# Minibinder variants against a bacterial antibiotic biosynthesis monooxygenase

## The starting design and its pose

The starting design was a helical minibinder of 93 residues, modelled against a patch of helices and loops on a bacterial antibiotic biosynthesis monooxygenase. All structures and binding outcomes here were computed predictions, and none was measured in an experiment.

Target sequence: MIARIWRGTVREADKDIYYEYLQKTGLKEYADTPGNRGVHTLRRIADGKCEFLLLTLWDSWEAIKAFAGPDYEKAVYYPEDDKYLVDRGPKVDHYEVLKS

Starting design: MSPIERELDELAKEAYYANEDLLIVYRIWRNLADQMTDSFINKIIEALKKFLKEGDIKKVAKEIIEILERELGELIKKNYMFNKLKELYKKLQ

Structure prediction before any mutation:
């Protein structure tokens, strides 16, 4: 199992509207992608900003590539992300999931 | 992003705003951006302009499927987002 972690930051005032936007876009698409095992949607408020962290869980690299394309280390963005995001990376991190 | 890529990006956003089912077209453009020549981009631009003028989602879905097949051939057949676009087209009777 592979974890794929995306981080993005919005203005604090936009925290709720951006979460609603995620539900229509990224979160919906995760659920529709074969081999996705779920997502934990996290947020933290500090210094007038809201950082989102999406911890997504996947069966395989093939499942991740189905979602993200062949260049799977690139972050996937949606039409209105540039309206809300004030900080975002071009790449996302991947981790092997170990049993604890 | 080049001027022609910016035009495609804006038109694909406008199409999505007009009909949310066309989110898949925006995702395809972003997913395959590195595979697209200017001529390829122009063909998609013209298809999206027709959609924005006429509002015919079945027609634009068909046209984009044909452009993708012609330009990418075997490479597009395994693309998950292309297959989602074909599913959308089948549902649009």

Below, target residues are always marked "target", and all others belong to the binder.

Helix 1 lay against target P79 and E80 through K13, Y16 and Y17, and K13 formed a salt bridge with target D82. On helix 2, L23 and Y26 rested on target Y78 and P79. R27 lay along target V76 and Y78, paired with target E29 and hydrogen-bonded to the backbone of target F67. In the following loop, D34 sat near target D71 and K74. On helix 5, Y80 met target D32, T33, P34 and A66, while M81 leaned on target F67.

Each mutant was built from the running best and compared with it.

## Helix 5 and the contacts around target P79

Per the model, M81P probably raised affinity for the target. The methionine in helix 5 had rested on target F67, whereas proline only grazed target A66. Y80 lost its hydrogen bond to the backbone of target D32 and its contact with target P34. In exchange, N31 gained a hydrogen bond to the backbone of target F67 and contact with target A68, and L32 reached target P70. The compact, rigid proline may have let helix 2 settle closer. M81P was carried forward.

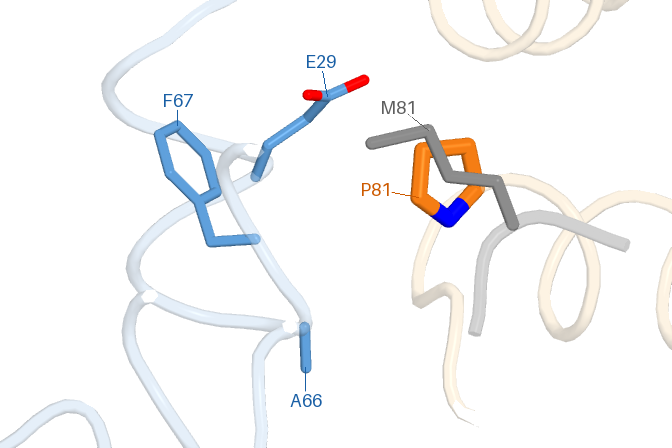
M81P near target E29, A66 and F67, with the old side chain in gray, the new one in orange and target residues in blue. Only one of the repeated predictions is pictured each time, with dashes for its possible hydrogen bonds; the description keeps to bonds found in a majority of the models.

With Y17G, predicted binding stayed about where it was. The tyrosine on helix 1 had lain against target E80, and glycine made no lasting contact. Since a whole aromatic ring could go with so little effect, that contact probably contributed little. The running best kept Y17.

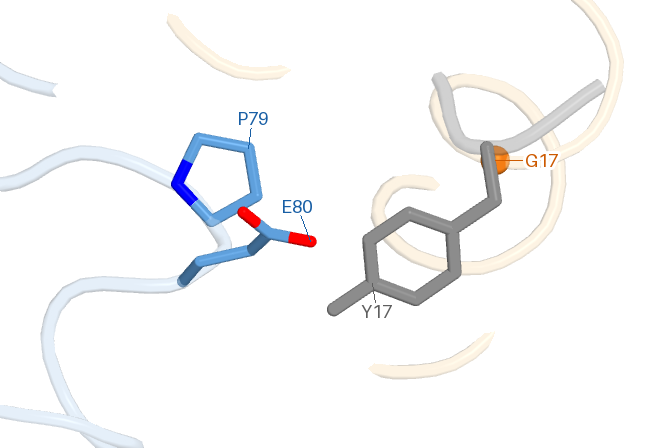
Y17G beside target P79 and E80.

When Y26Q was introduced into the running best, predicted binding was greatly weakened. The tyrosine on helix 2 had covered target Y78 and P79, and with glutamine the model could not place the binder reliably. Aromatic rings stack well against proline and other aromatics, and a flexible, polar amide probably could not supply that flat surface. Y26 stayed.

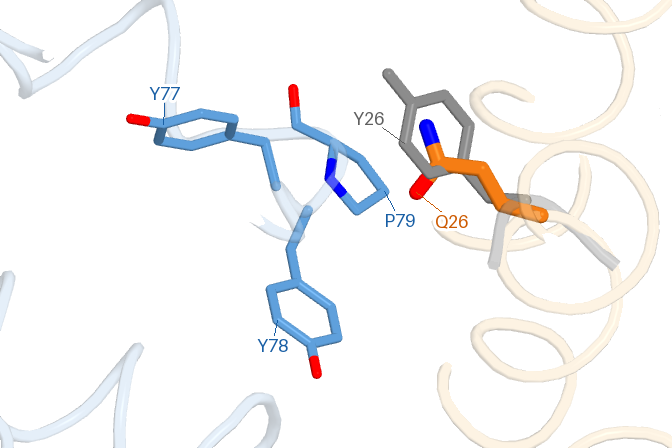
Y26Q with target Y77, Y78 and P79.

## The binder's loops and the backbone around target F67

S2T registered as flat in predicted affinity. Neither serine nor threonine, in the loop at the binder's N terminus, held any contact with the target, so the extra methyl group had no obvious partner. The mutation was not kept.

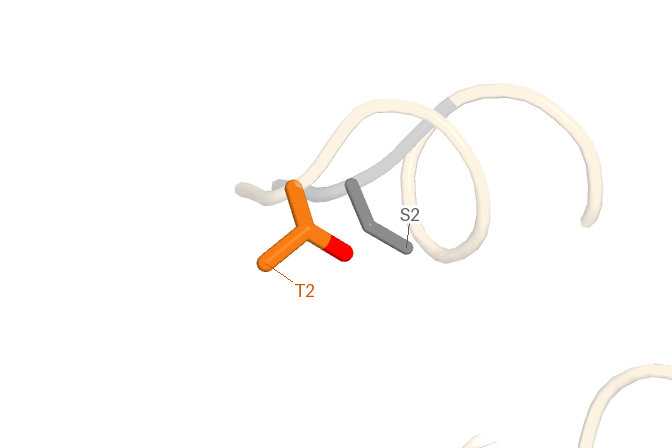
S2T, with no target residue near enough to draw.

The computed effect of K78R was neutral for binding. Lysine in this loop had only brushed target A66, and arginine did the same. One long, positive side chain seemed as good as the other at this edge of the interface, and K78 remained.

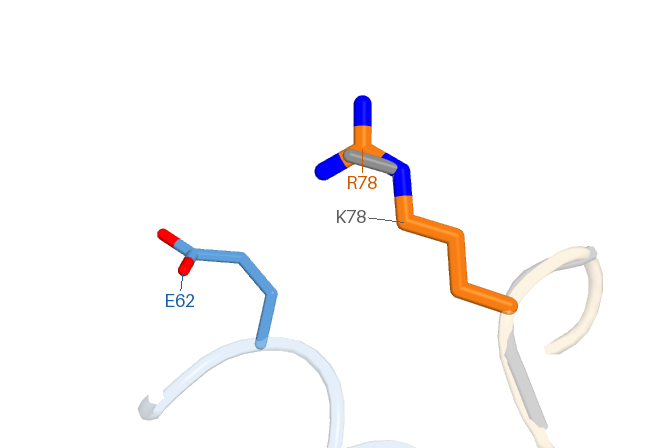
K78R with target E62.

According to the model, N31S probably did not alter affinity. The asparagine on helix 2 had hydrogen-bonded to the backbone of target F67 and lain against target A68 and G69. The shorter serine merely skimmed that stretch, while Y80 regained contact with target P34. Either the asparagine's contacts were worth little or the gain elsewhere offset them. N31 was retained.

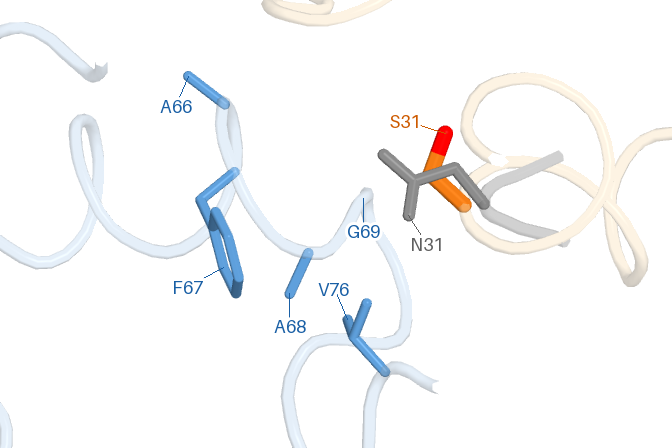
N31S beside target F67, A68 and G69.

## Helices 1 and 2 along target V76 to E80

With Y16K and R27H together, predicted binding fell sharply. Y16 on helix 1 had rested on target P79, and R27 on helix 2 had linked target E29, F67, V76 and Y78. The mutant had no dependable modelled position on the target. Histidine is shorter than arginine and mostly uncharged, so it would struggle to keep the salt bridge, but the loss could not be assigned to either mutation alone. Both were dropped.

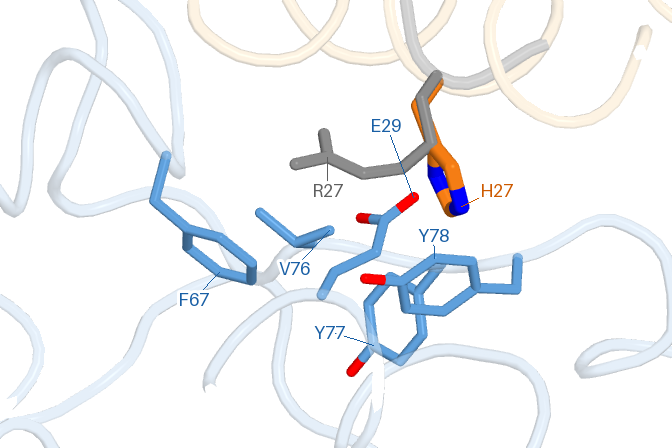
R27H laid onto the earlier design's pose, with target E29, F67, V76 and Y78.

Introducing Y26R into the running best severely weakened modelled binding. Where tyrosine had sat on target Y78 and P79, arginine left the binder without a trustworthy placement. Its length and flat guanidinium group were apparently no substitute for an uncharged aromatic ring, in line with the glutamine result. The running best was unchanged.

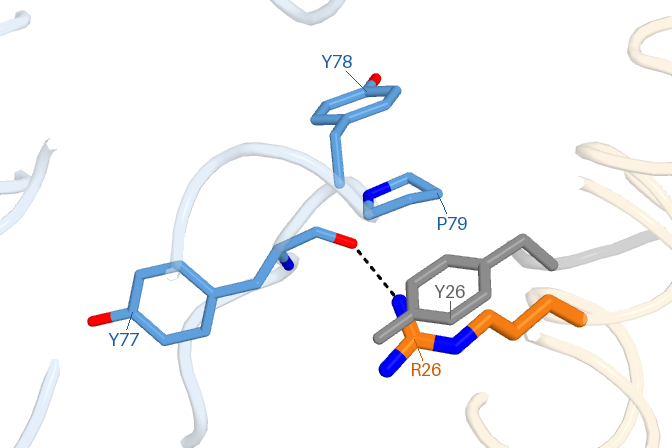
Y26R facing target Y77, Y78 and P79.

The mutant carrying Y17R and Y26W came out lower in predicted affinity. R17 lost the contact with target E80, while W26 still covered target Y78 and P79. Farther along, L32 left target P70 and D34 lost its salt bridge with target K74. The bulkier ring may have preserved local packing while shifting helix 2, although a cost from R17 could not be excluded. Neither mutation was kept.

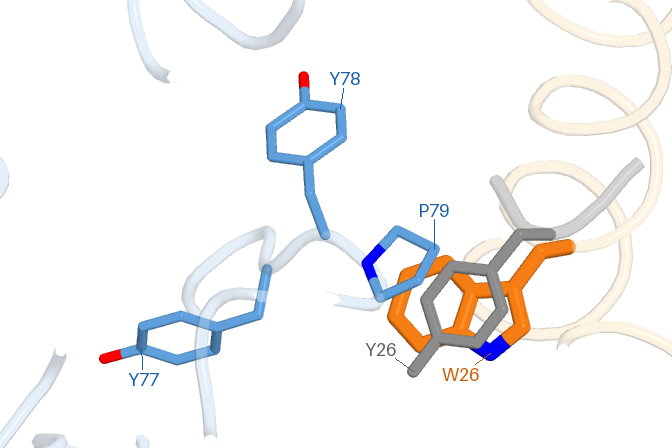
Y26W alongside target Y77, Y78 and P79.

The predicted effect of Y17V with R27W was strongly unfavorable for binding. Y17 had touched target E80 and R27 had paired with target E29, but the new complex was too uncertain for contacts to be read. The earlier tolerance of glycine at position 17 cast suspicion on tryptophan, which lacks arginine's charge and flexibility, though this mutant did not isolate it. The pair was discarded.

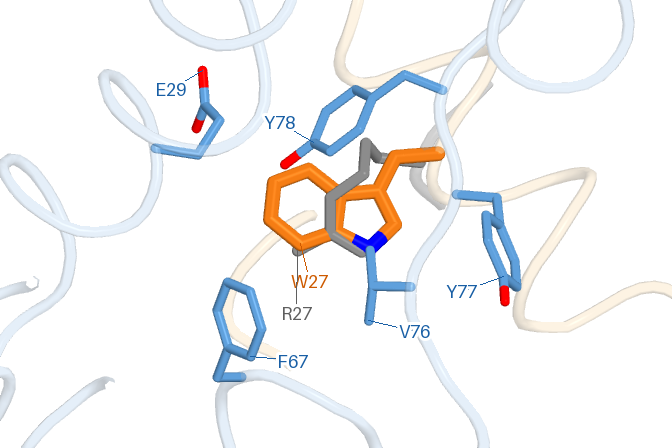
R27W among target E29, F67, V76 and Y78.

Per the model, E20Q with R27W probably lowered affinity by a wide margin. E20 on helix 2 had held no steady contact, in contrast to the salt bridge, hydrogen bond and packing of R27. Again no reliable complex emerged. A similar result with a different partner mutation strengthened the inference that R27W was responsible. Neither mutation was carried forward.

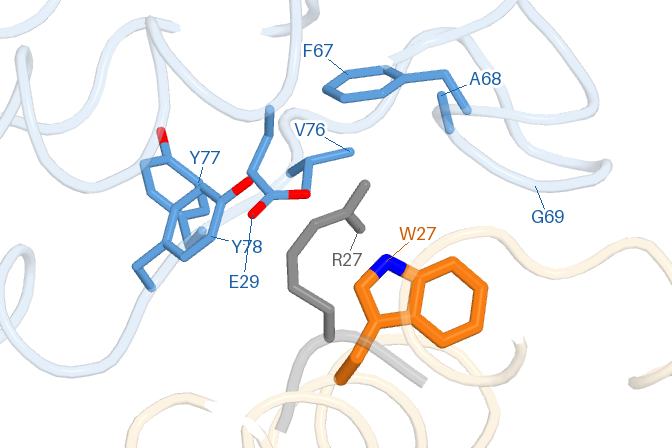
R27W with target E29, F67, A68, G69, V76 and Y78.

## The surfaces around target D32 and P70

With N31W and Y80K, computed binding went down steeply. W31 lay on target G69 and P70 but lacked the asparagine's hydrogen bond to target F67. Y80 had nestled against target E29, D32 and T33, with its backbone bonded to that of target A66, and of these K80 kept only target T33. L32 also lost target P70, and a new salt bridge from K84 to target D32 did not compensate. Extra bulk at position 31, the missing ring at position 80, or both could have been responsible. Both mutations were set aside.

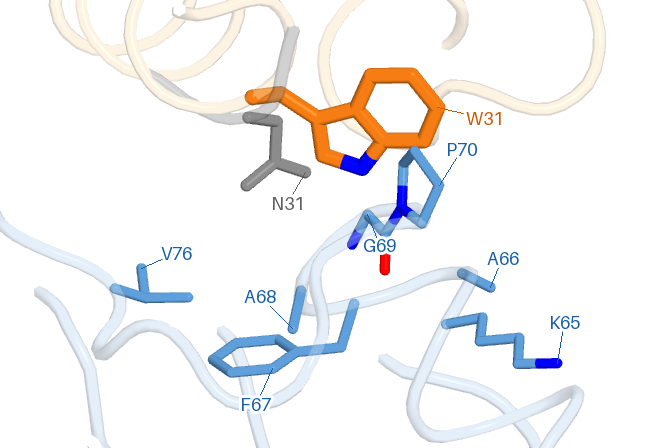
N31W near target F67, A68, G69 and P70.

When N79S was introduced, predicted binding improved. Serine, like asparagine, only grazed target A66 from the loop before helix 5. The differences appeared nearby, where Y80 gained a hydrogen bond and K84 a salt bridge, both with target D32. Serine often caps the start of a helix, and it may have positioned helix 5 more favorably. N79S joined M81P in the running best.

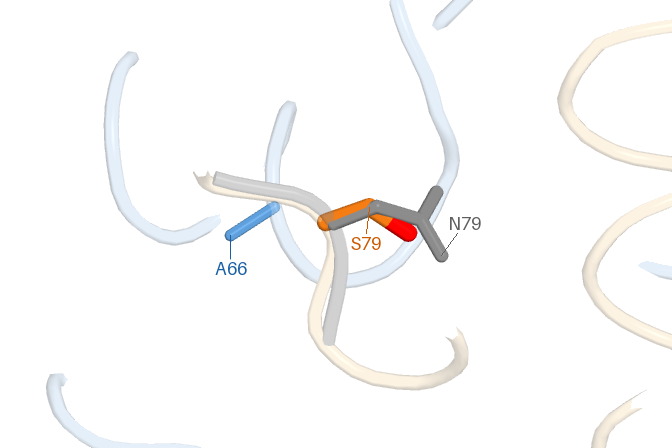
N79S beside target A66.

Q35S registered a large drop in predicted affinity. The glutamine, in the loop after helix 2, had made only glancing contact with target P70, and serine made no steady contact. L32 also came away from target P70, and Y80 lost its hydrogen bond to target D32. The glutamine's own contact did not explain so large an effect, so it may have helped hold the binder's local shape. Q35 stayed.

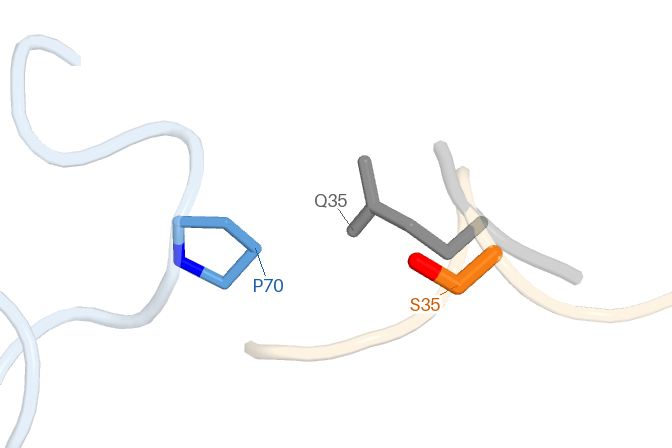
Q35S next to target P70.

## Helix 2 and its neighbors

The computed effect of R27M was highly unfavorable for binding. In the running best, arginine had its salt bridge with target E29, its packing on target V76 and Y78, and hydrogen bonds to target Y78 and the backbone of target F67. With methionine, the model found no convincing arrangement. This single mutation suggested that a long, flexible side chain was insufficient without the charged, hydrogen-bonding tip. R27 was kept.

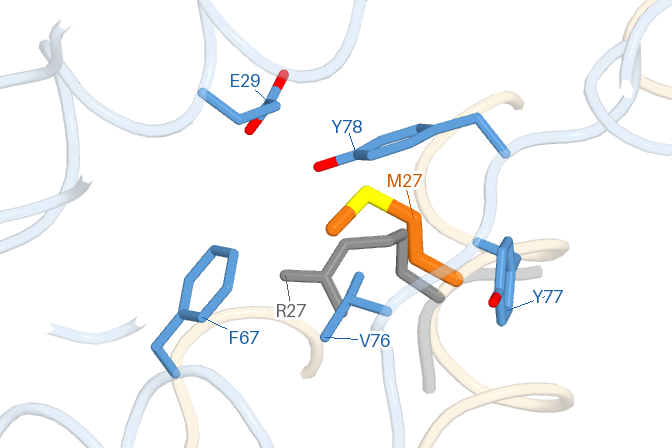
R27M amid target E29, F67, V76 and Y78.

By the model's estimate, L32Y with D34N probably boosted affinity. Y32 on helix 2 rested on target P70, as leucine had. D34 had formed a salt bridge with target K74 but also sat close to the negative charge of target D71. N34 gave up the bridge and instead lay against target D71, hydrogen-bonding to it. Relief of repulsion and a ring against proline were both plausible benefits, and neither was tested alone. Both mutations entered the running best.

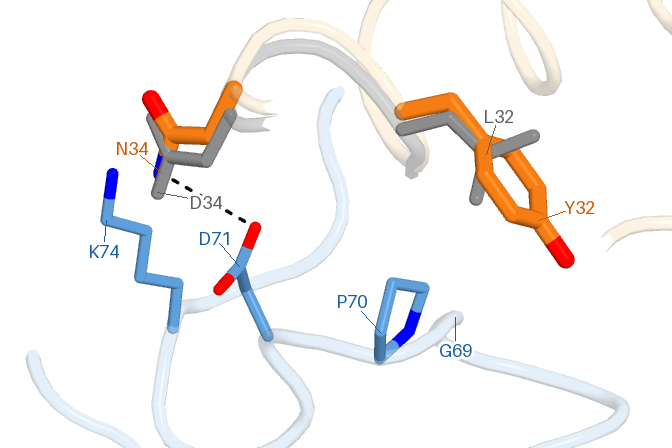
D34N and L32Y with target G69, P70, D71 and K74.

With E20P and K53E, predicted binding held about level. Position 20 in helix 2 and position 53 in helix 3 had no persistent target contact before or after. Proline can disrupt a helix, but it may have been tolerated this near the start of one. The pair was not adopted.

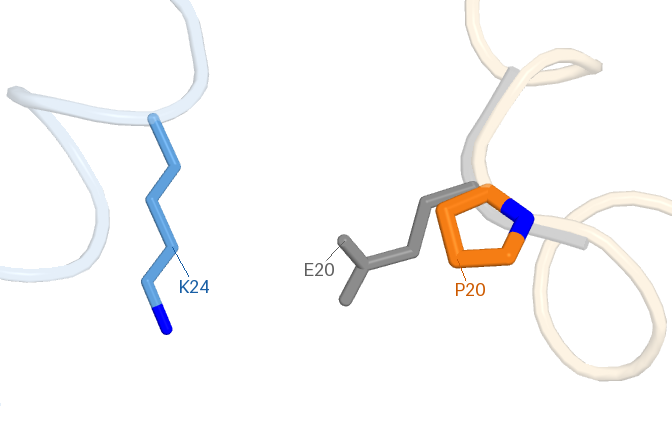
E20P with target K24.

When R27Y was placed in the running best, modelled binding was much weakened. Tyrosine kept the hydrogen bond to the backbone of target F67 and lay on target V76 and Y78, but it no longer engaged target E29. Elsewhere, Y17 lost target E80, Y26 lost target Y77 and N31 lost target G69. New contacts from Y32, Q35 and Y80, to target G69, P70 and P34 respectively, did not make up the difference. The missing salt bridge and the shifted fit probably both counted, and the mutation was rejected.

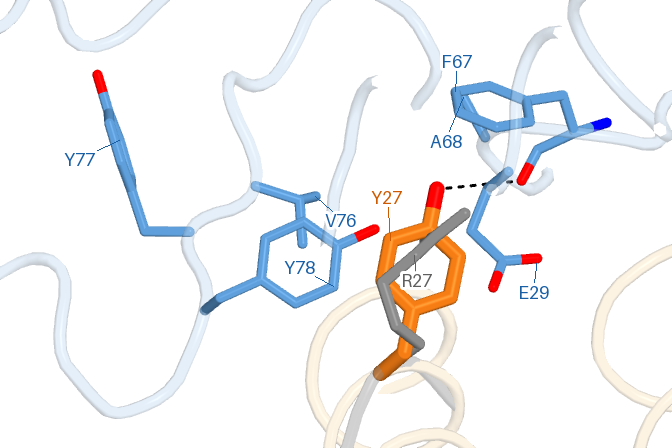
R27Y among target E29, F67, V76 and Y78.

K13E with R27K came out far lower in predicted affinity. E13 on helix 1 still touched target P79, but the reversed charge ended the salt bridge with target D82. K27 preserved the packing and the salt bridge with target E29, yet hydrogen-bonded to target Y78 instead of the backbone of target F67. Y26 and R30 lost target Y77, and N31 lost target G69. Lysine may have been unable to span the same partners as arginine, but its effect could not be separated from that of K13E. Neither mutation was kept.

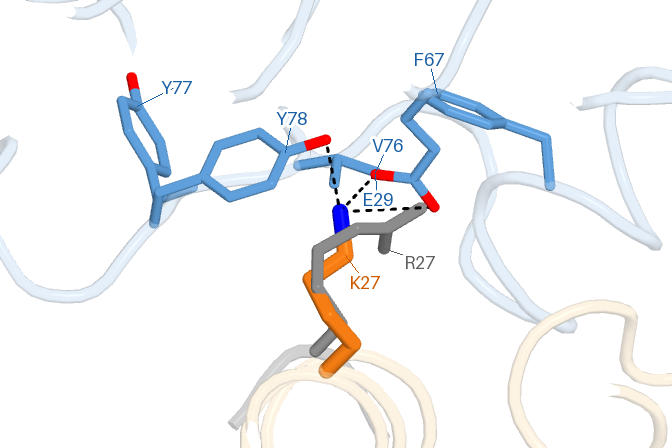
R27K with target E29, F67, V76 and Y78.

## The whole interface

The best design overall carried L32Y, D34N, N79S and M81P. It was predicted to bind far better than the starting design, and its interface was modelled with confidence.

Final design: MSPIERELDELAKEAYYANEDLLIVYRIWRNYANQMTDSFINKIIEALKKFLKEGDIKKVAKEIIEILERELGELIKKSYPFNKLKELYKKLQ

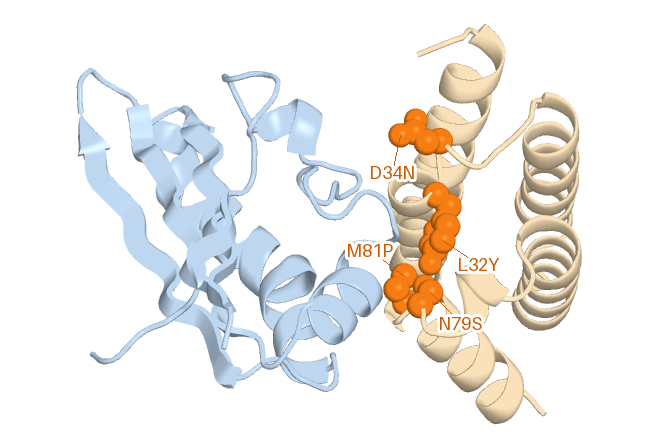
The whole final complex, with the target in pale blue, the binder in pale orange and side chains that differ from the start as orange spheres.

The predictions favored an interface centered on helix 2. At position 27 they favored arginine, which combined a salt bridge to target E29, a hydrogen bond to the backbone of target F67 and packing along target V76 and Y78. At position 26 they favored a tyrosine ring against target Y77, Y78 and P79. Y16 and L23 added hydrophobic cover on target P79, and K13 supplied a positive charge for target D82, although none of these was varied alone.

Toward the other end, the preferred design paired an aromatic residue at position 32, on target P70, with a neutral amide at position 34, beside target D71. It kept glutamine at position 35, and it flanked Y80 with serine and proline, which appeared to help by positioning their neighbors. Positions 2, 17, 20, 53 and 78 tolerated at least one substitution each, and position 31 accepted serine.

The predictions argued against replacing R27, putting a flexible polar or charged side chain at position 26, or shortening Q35 to serine. With less certainty, because the mutations came in pairs, they also disfavored tryptophan at position 26 or 31, lysine in place of Y16 or Y80, and a negative charge at position 13 facing target D82.